# Reading the interface of a lysozyme minibinder

The starting design is an 84-residue helical minibinder set against a lysozyme from Gammaproteobacteria. Its third helix lies across several target helices, with the second and fourth helices adding contacts and the N-terminal stretch resting on a further patch. All structures and outcomes here come from computational prediction, and none has been measured experimentally.

Target sequence: MTLSSTSDIQDAECDALTKADLERIAAQVNPSIKVKTTETQLAAIYSFSYNVGANAFIKSTMLKKLNAGDYAGACDELKRWVYAGGKKWKGLMNRRDVEYEVCTWSQR

Starting binder sequence: QGERELPPAERARVVAALERLFAEFRRSGGSDEGIRRVLRELERRFPDVAEELAALVVIYALVYYLSGAESAERYLERFKEWIQ

In silico complex, binder last:
């Protein structure tokens, strides 16, 4: 799979994440995670990394904050990755809003 | 105003579809075929919001794989409350 600019009309970037895809993204990002995480935090991280690319997550301020133990701050970083979409569905349908809710699930 | 919002009746139809399709996914044992069917049906029935719904489906499947059916269902219940 070749990643191109996000405006490419490749048919697979938003496709279902299969179990095999989960294993692939986990292998790419787990070595960089230095702190304990809950399953819902990992789900948010994997969904994000699958969407934007593992390398983008690895270089992100989100990961830096996570590894510093700042879980809430790490989840907040997801909100910064919303401008590329260009449209919003009030209440829920922005992907980052969904990932943020899942990221913060265990901290409420 | 300014932001597009699904009508309440359409939101209810989406919730009902998610419940049914995720139940079928669980009955498949969380199979790859099961998750693809969920996405295909949502694209067919709700094309205007299919991309956003795909995000929910991906996260449901991830929670299911990481934590099991009970956790995935709790996630779905939280999503249903959030959509109001």
């Amino acid at each position: 799979m070749t990643l191109s600019s996000t405006s490419d009309i490749q048919d697979a970037e938003c496709d279902a994440l299969t179990k095999a895809d989960l294993e692939r993204i986990a292998a790419q990002v787990n070595p960089s995670i230095k702190v304990k995480t809950t399953e819902t935090q990992l789900a948010a991280i994997y969904s994000f990394s699958y969407n934007v690319g593992a390398n983008a997550f690895i270089k992100s301020t989100m990961l830096k904050k996570l590894n510093a133990g700042d879980y809430a701050g790490a989840c907040d970083e997801l909100k910064r990755w919303v401008y590329a979409g260009g449209k919003k569905w009030k209440g829920l349908m922005n992907r980052r809003d969904v990932e943020y809710e899942v990221c913060t699930w265990s901290q409420r | 105003q300014g932001e597009r919002e699904l009508p309440p009746a359409e939101r209810a139809r989406v919730v009902a579809a998610l419940e049914r399709l995720f139940a079928e996914f669980r009955r498949s044992g969380g199979s790859d075929e099961g998750i693809r069917r969920v996405l295909r049906e949502l694209e067919r029935r709700f094309p205007d919001v299919a991309e956003e719904l795909a995000a929910l489906v991906v996260i449901y499947a991830l929670v299911y794989y990481l934590s099991g059916a009970e956790s995935a269902e709790r996630y779905l219940e939280r999503f249903k409350e959030w959509i109001q």

Each variant makes one mutation in the binder and is compared with the baseline, the best design up to that point.

## 1. D32T

Binder Asp32, in helix 2, rests against target Thr18. With threonine here, predicted binding is weaker. The new residue still meets Thr18, but the binder shifts and its Val58 leaves target Leu17, so the cost may lie in how the whole binder sits.

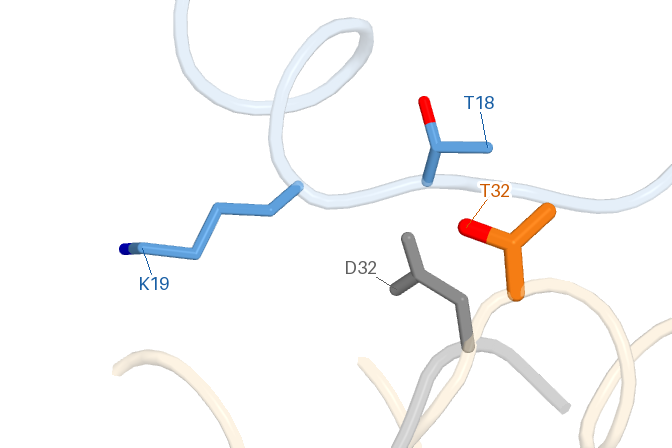
D32T beside target Thr18 and Lys19, with the old side chain gray, the new one orange and target residues blue. The close-ups each come from a single predicted structure, whose polar contacts are dashed; a bond that most other predictions lack is treated as absent in the text.

## 2. W82F

Trp82, in binder helix 4, spreads over target Gly91, Leu92, Asp97, Val98 and Glu101. The phenylalanine variant scores below the baseline. It cannot be placed reliably on the target; plausibly the smaller ring covers too little of this broad patch.

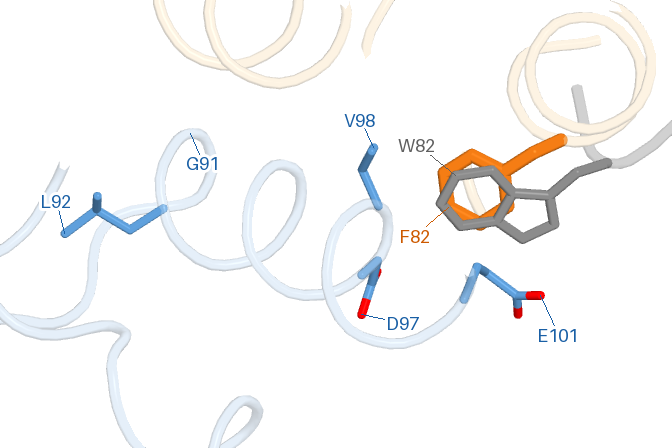
W82F with target Gly91, Leu92, Asp97, Val98 and Glu101.

## 3. L62R

Binder Leu62, in helix 3, nestles among target Leu17, Leu22, Ala43, Tyr46 and Ser47. Arginine is predicted to be severely damaging. No dependable binding geometry emerges, probably because this largely nonpolar site cannot compensate for burying a charge.

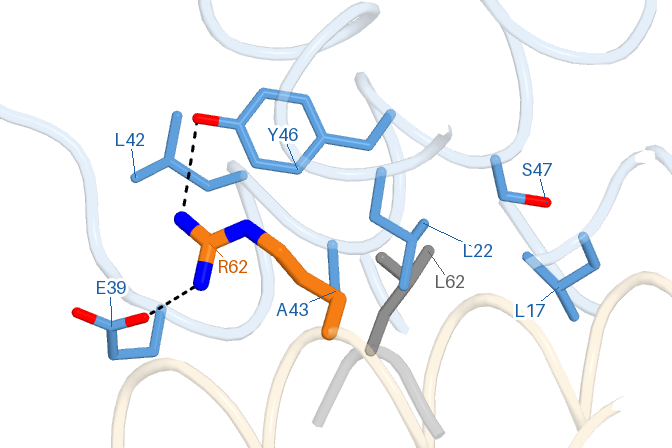
L62R among target Leu17, Leu22, Ala43, Tyr46 and Ser47.

## 4. F79R

Phe79, in binder helix 4, has no consistent contact with the target at this stage. Arginine makes predicted binding weaker, and the binder's placement becomes uncertain. Direct contacts do not explain this, though the ring may help support the binder's own fold.

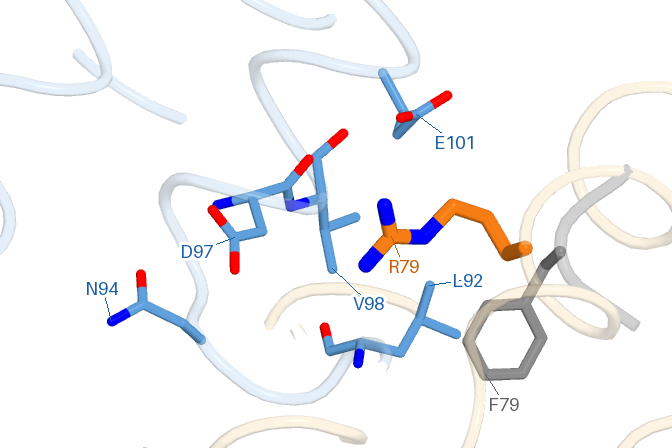
F79R laid onto the baseline pose, near target Leu92, Asp97, Val98 and Glu101.

## 5. R4D

Arg4, in the binder's N-terminal loop, sits near another positive charge, target Lys87. Reversing the charge with aspartate leaves predicted binding about the same. Asp4 finds no lasting partner, which suggests that charge matters little here.

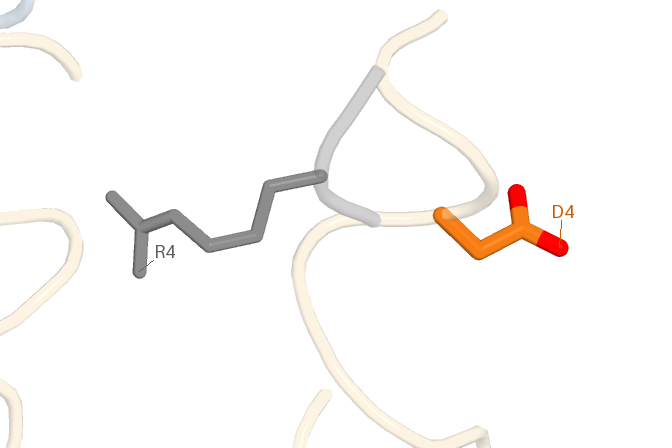
R4D with the old binder laid onto the new pose, and no target residue near enough to draw.

## 6. I83K

Binder Ile83, near the end of helix 4, only grazes target Trp89. Lysine scores below the baseline. It holds no regular contact, and the binder moves, separating its Val58 from target Leu17 and its Leu62 from target Tyr46. A peripheral mutation can apparently disturb the centre of the interface.

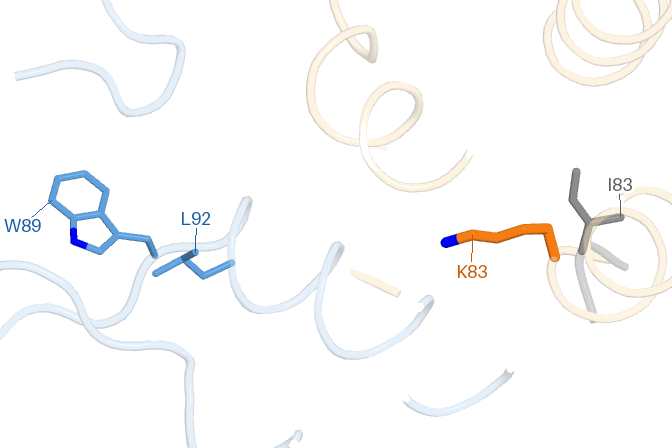
I83K near target Trp89 and Leu92.

## 7. E52G

Glu52, in binder helix 3, brushes target Lys87, Met93 and Asn94. With glycine, predicted binding is much stronger, and this variant becomes the baseline.

Gly52 lies lightly against target Asn94, Arg95 and Val98, and the binder resettles. Its Arg36 now hydrogen bonds to the backbone of target Leu17, while its Leu39 and Glu43 reach target Cys14 and Gln10, respectively. In exchange, binder Val58 loses target Leu17, and binder Leu62 loses target Ser47. Glycine usually destabilises helices, but here removing a side chain probably makes room for a better overall fit.

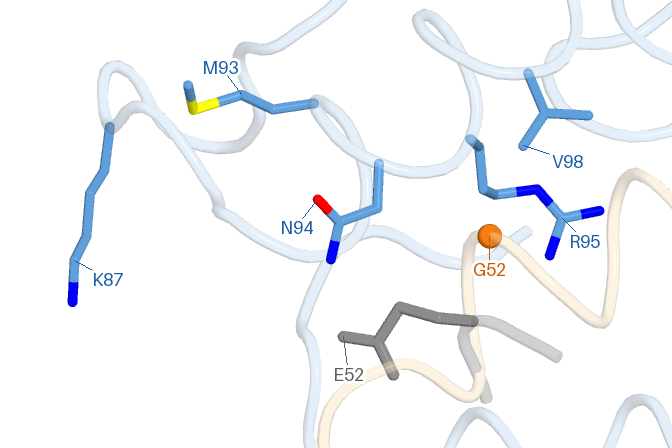
E52G with target Lys87, Met93, Asn94, Arg95 and Val98.

## 8. F79K

In the new baseline, binder Phe79 leans on target Val98. Lysine is predicted to be highly damaging. The binder has no well-defined position, and a flexible, charged chain is presumably a poor substitute for a ring beside valine.

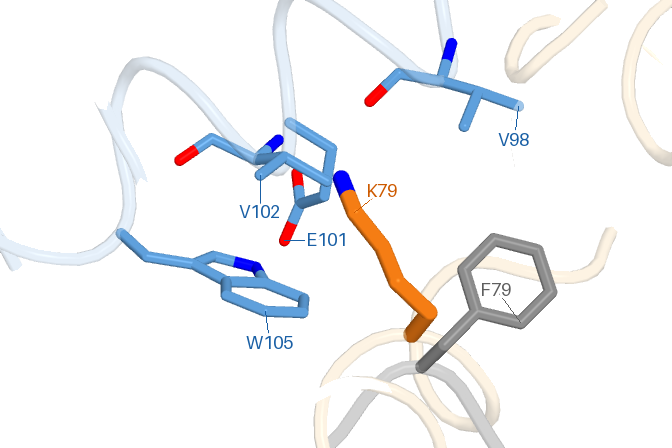
F79K laid onto the baseline pose, with target Val98, Glu101, Val102 and Trp105.

## 9. L62Y

Binder Leu62 now touches target Leu22 and Tyr46. Tyrosine scores above the baseline and is carried forward. It keeps both contacts and adds a hydrogen bond to the backbone of Leu22. Either the larger ring or that bond could account for the gain.

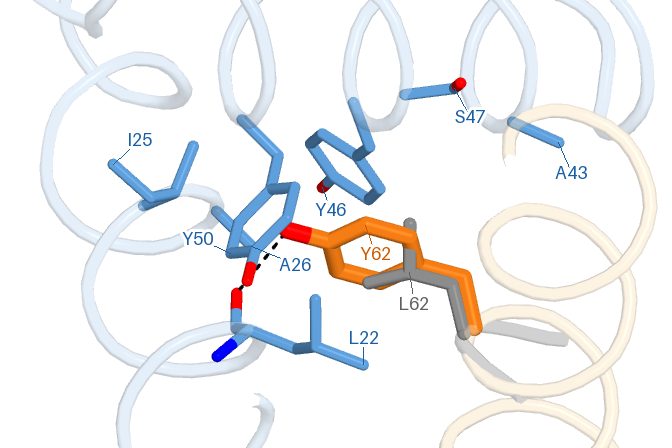
L62Y among target Leu22, Ile25, Tyr46 and Tyr50.

## 10. L56I

Leu56, in binder helix 3, just reaches target Val98. Its isomer isoleucine is predicted to be advantageous and joins the baseline. Ile56 sits more fully against Val98, and binder Tyr75 gains a hydrogen bond to target Glu39. Branching nearer the backbone seems to put nonpolar bulk where the valine can meet it.

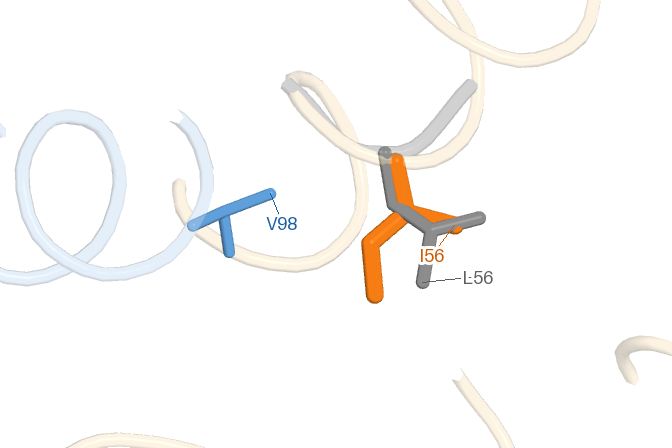
L56I beside target Val98.

## 11. I35M

Binder Ile35, in helix 2, contacts target Leu17. Methionine scores about level with the baseline and is not kept. It extends to target Thr18 and Leu22 as well as Leu17, but the cost of ordering a flexible chain may cancel any benefit.

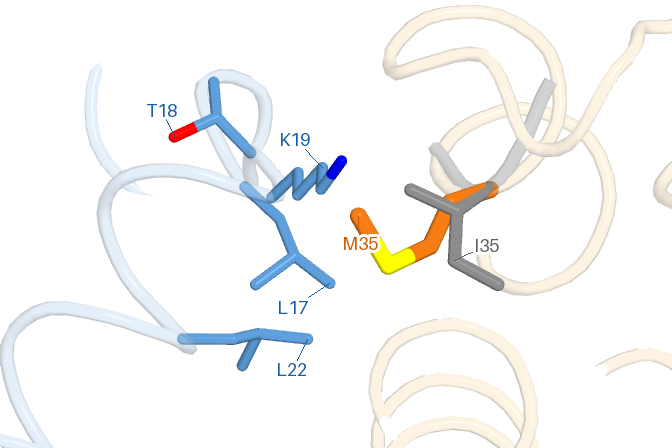
I35M with target Leu17, Thr18, Lys19 and Leu22.

## 12. F79Q

Binder Phe79 by now lies against target Val98, Val102 and Trp105. Predicted binding is much weaker with glutamine. Gln79 only skims Val98, and as the binder shifts, its Gly2 loses a hydrogen bond to target Asn94 and its Arg36 lets go of target Leu17. A polar amide probably cannot anchor helix 4 on this hydrophobic patch.

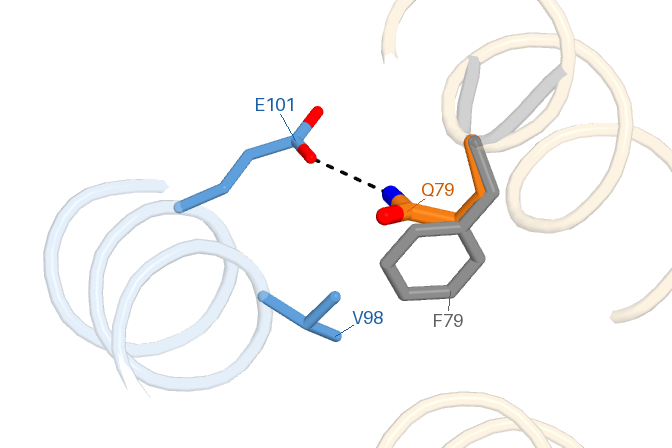
F79Q with the old binder laid onto the new pose, near target Val98 and Glu101.

## 13. F79Y

Tyrosine adds a hydroxyl to the same binder ring, which faces target Val98, Val102 and Trp105. The variant scores below the baseline. Tyr79 retains only a glancing contact with Trp105. Binder Tyr75 gains target Val102 but loses its bond to Glu39, and binder Gly2 and Glu51 also lose contacts. The site may have no room or partner for the hydroxyl.

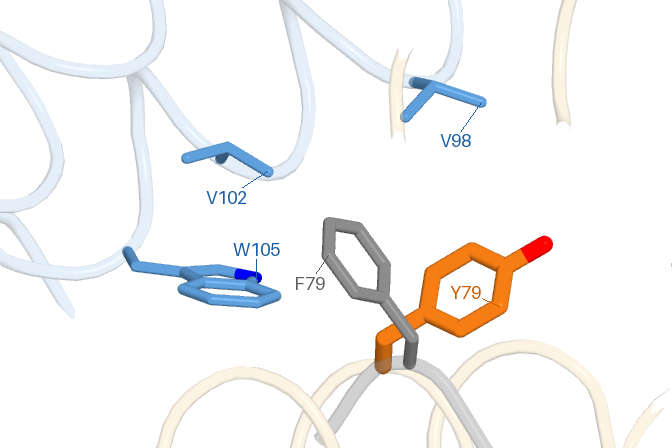
F79Y with target Val98, Val102 and Trp105.

## 14. Y62F

Binder Tyr62 touches target Leu22 and Tyr46 and hydrogen bonds to the Leu22 backbone. Removing its hydroxyl is predicted to be tolerated, with no clear change, so tyrosine stays.

Phe62 lacks the bond but contacts target Leu22, Ile25, Tyr46 and Tyr50. Binder Tyr75 takes over from Ile59 against target Ala43 and gives up its bond to target Glu39. The aromatic ring thus seems the main asset at position 62, although the wider packing may be offsetting the lost bond.

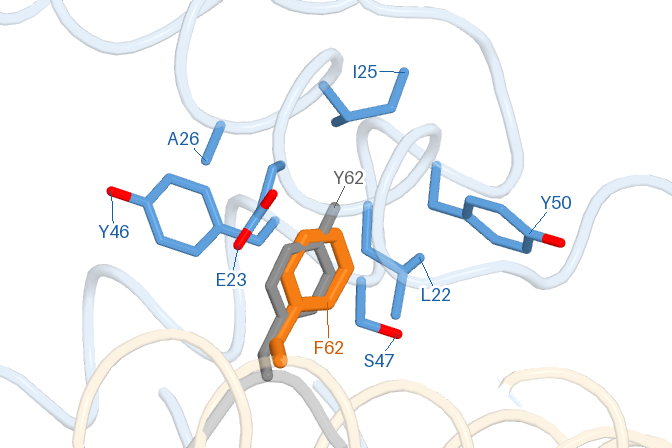
Y62F among target Leu22, Ile25, Tyr46 and Tyr50.

## 15. R36E

Arg36, in binder helix 2, lies along target Leu17 and bonds to its backbone. Predicted binding hardly changes with glutamate, and the baseline stands. Glu36 meets target Ala16 and Leu17 only lightly, while binder Val58 regains Leu17, perhaps making up the difference.

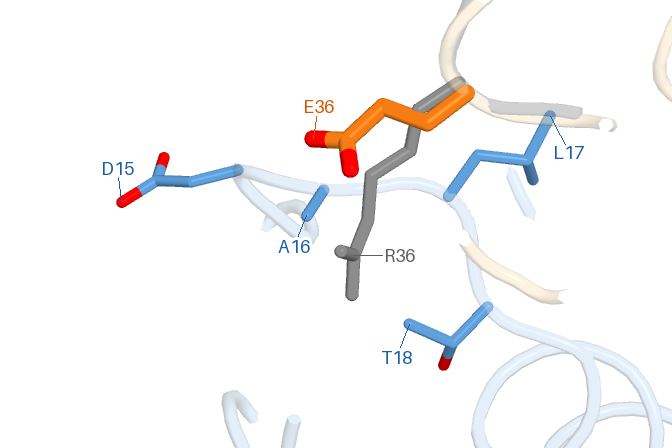
R36E near target Asp15, Ala16, Leu17 and Thr18.

## 16. Q1F

The binder's first residue, Gln1, makes faint contact with target Met93, Asn94 and Asp97. Phenylalanine scores about the same and is not adopted. Its backbone bonds to Asp97 and binder Glu5 forms a salt bridge with target Lys90, while binder Gly2 loses its bond to Asn94. The loop appears to trade one arrangement for another of similar worth.

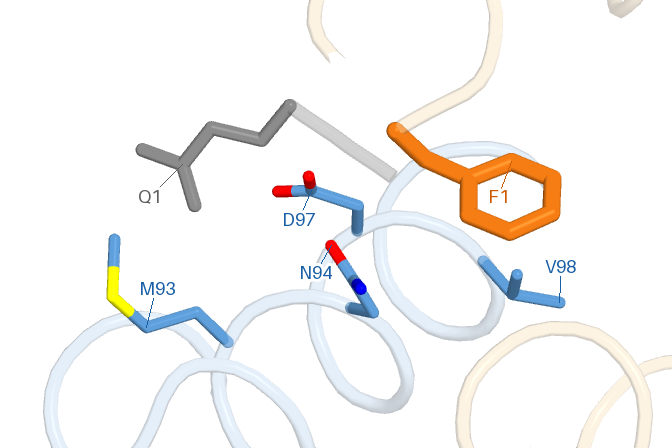
Q1F near target Met93, Asn94, Asp97 and Val98.

## 17. F79W

Tryptophan puts a larger ring where binder Phe79 meets target Val98, Val102 and Trp105. The mutation is predicted to be damaging. Trp79 merely brushes Trp105, and binder Glu51, Tyr75 and Trp82 lose interactions with target Arg95, Glu39 and Asp97, respectively. The indole is probably too bulky for the space.

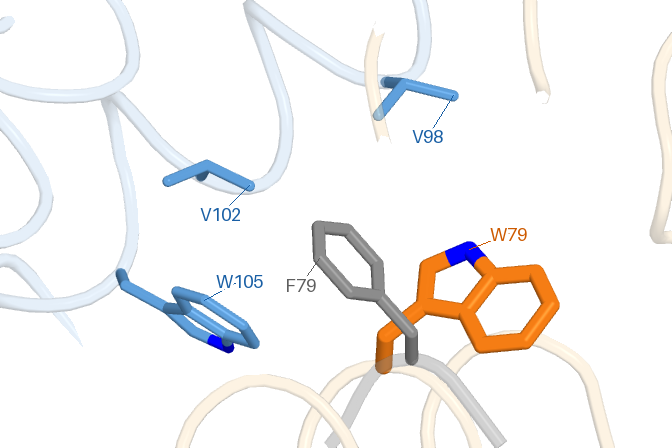
F79W with target Val98, Val102 and Trp105.

## What this target wants from a binder

The best design is E52G/L56I/L62Y, with predicted binding much stronger than that of the starting design.

Final binder sequence: QGERELPPAERARVVAALERLFAEFRRSGGSDEGIRRVLRELERRFPDVAEGLAAIVVIYAYVYYLSGAESAERYLERFKEWIQ

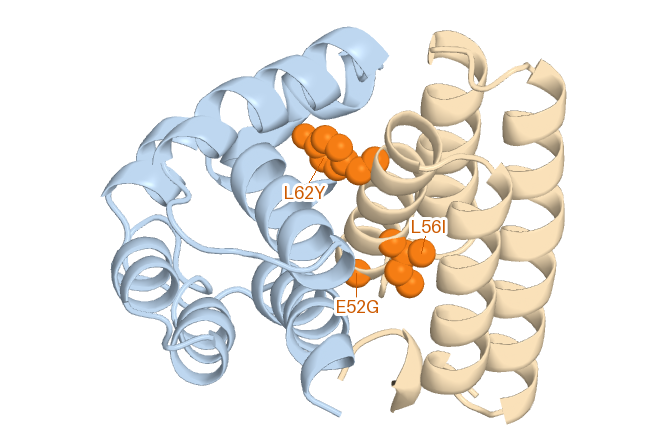
The final complex, with the target pale blue, the binder pale orange and the side chains that differ from the start as orange spheres.

The predictions favor an interface carried by binder helices 3 and 4. In helix 3, they favor tyrosine or phenylalanine at position 62 against target Leu22 and Tyr46, isoleucine over leucine at 56 against target Val98, and glycine over glutamate at 52. In helix 4, they favor phenylalanine at 79 on target Val98, Val102 and Trp105, and tryptophan at 82 across target Asp97, Val98 and Glu101.

Above all, they argue against arginine at binder position 62 and positively charged or polar chains at 79, where even tyrosine and tryptophan fall short. Threonine at 32, phenylalanine at 82 and lysine at 83 also weaken predicted binding in the starting design. Binder positions 1, 4, 35 and 36 each accept the one replacement tried, so they appear to offer more freedom.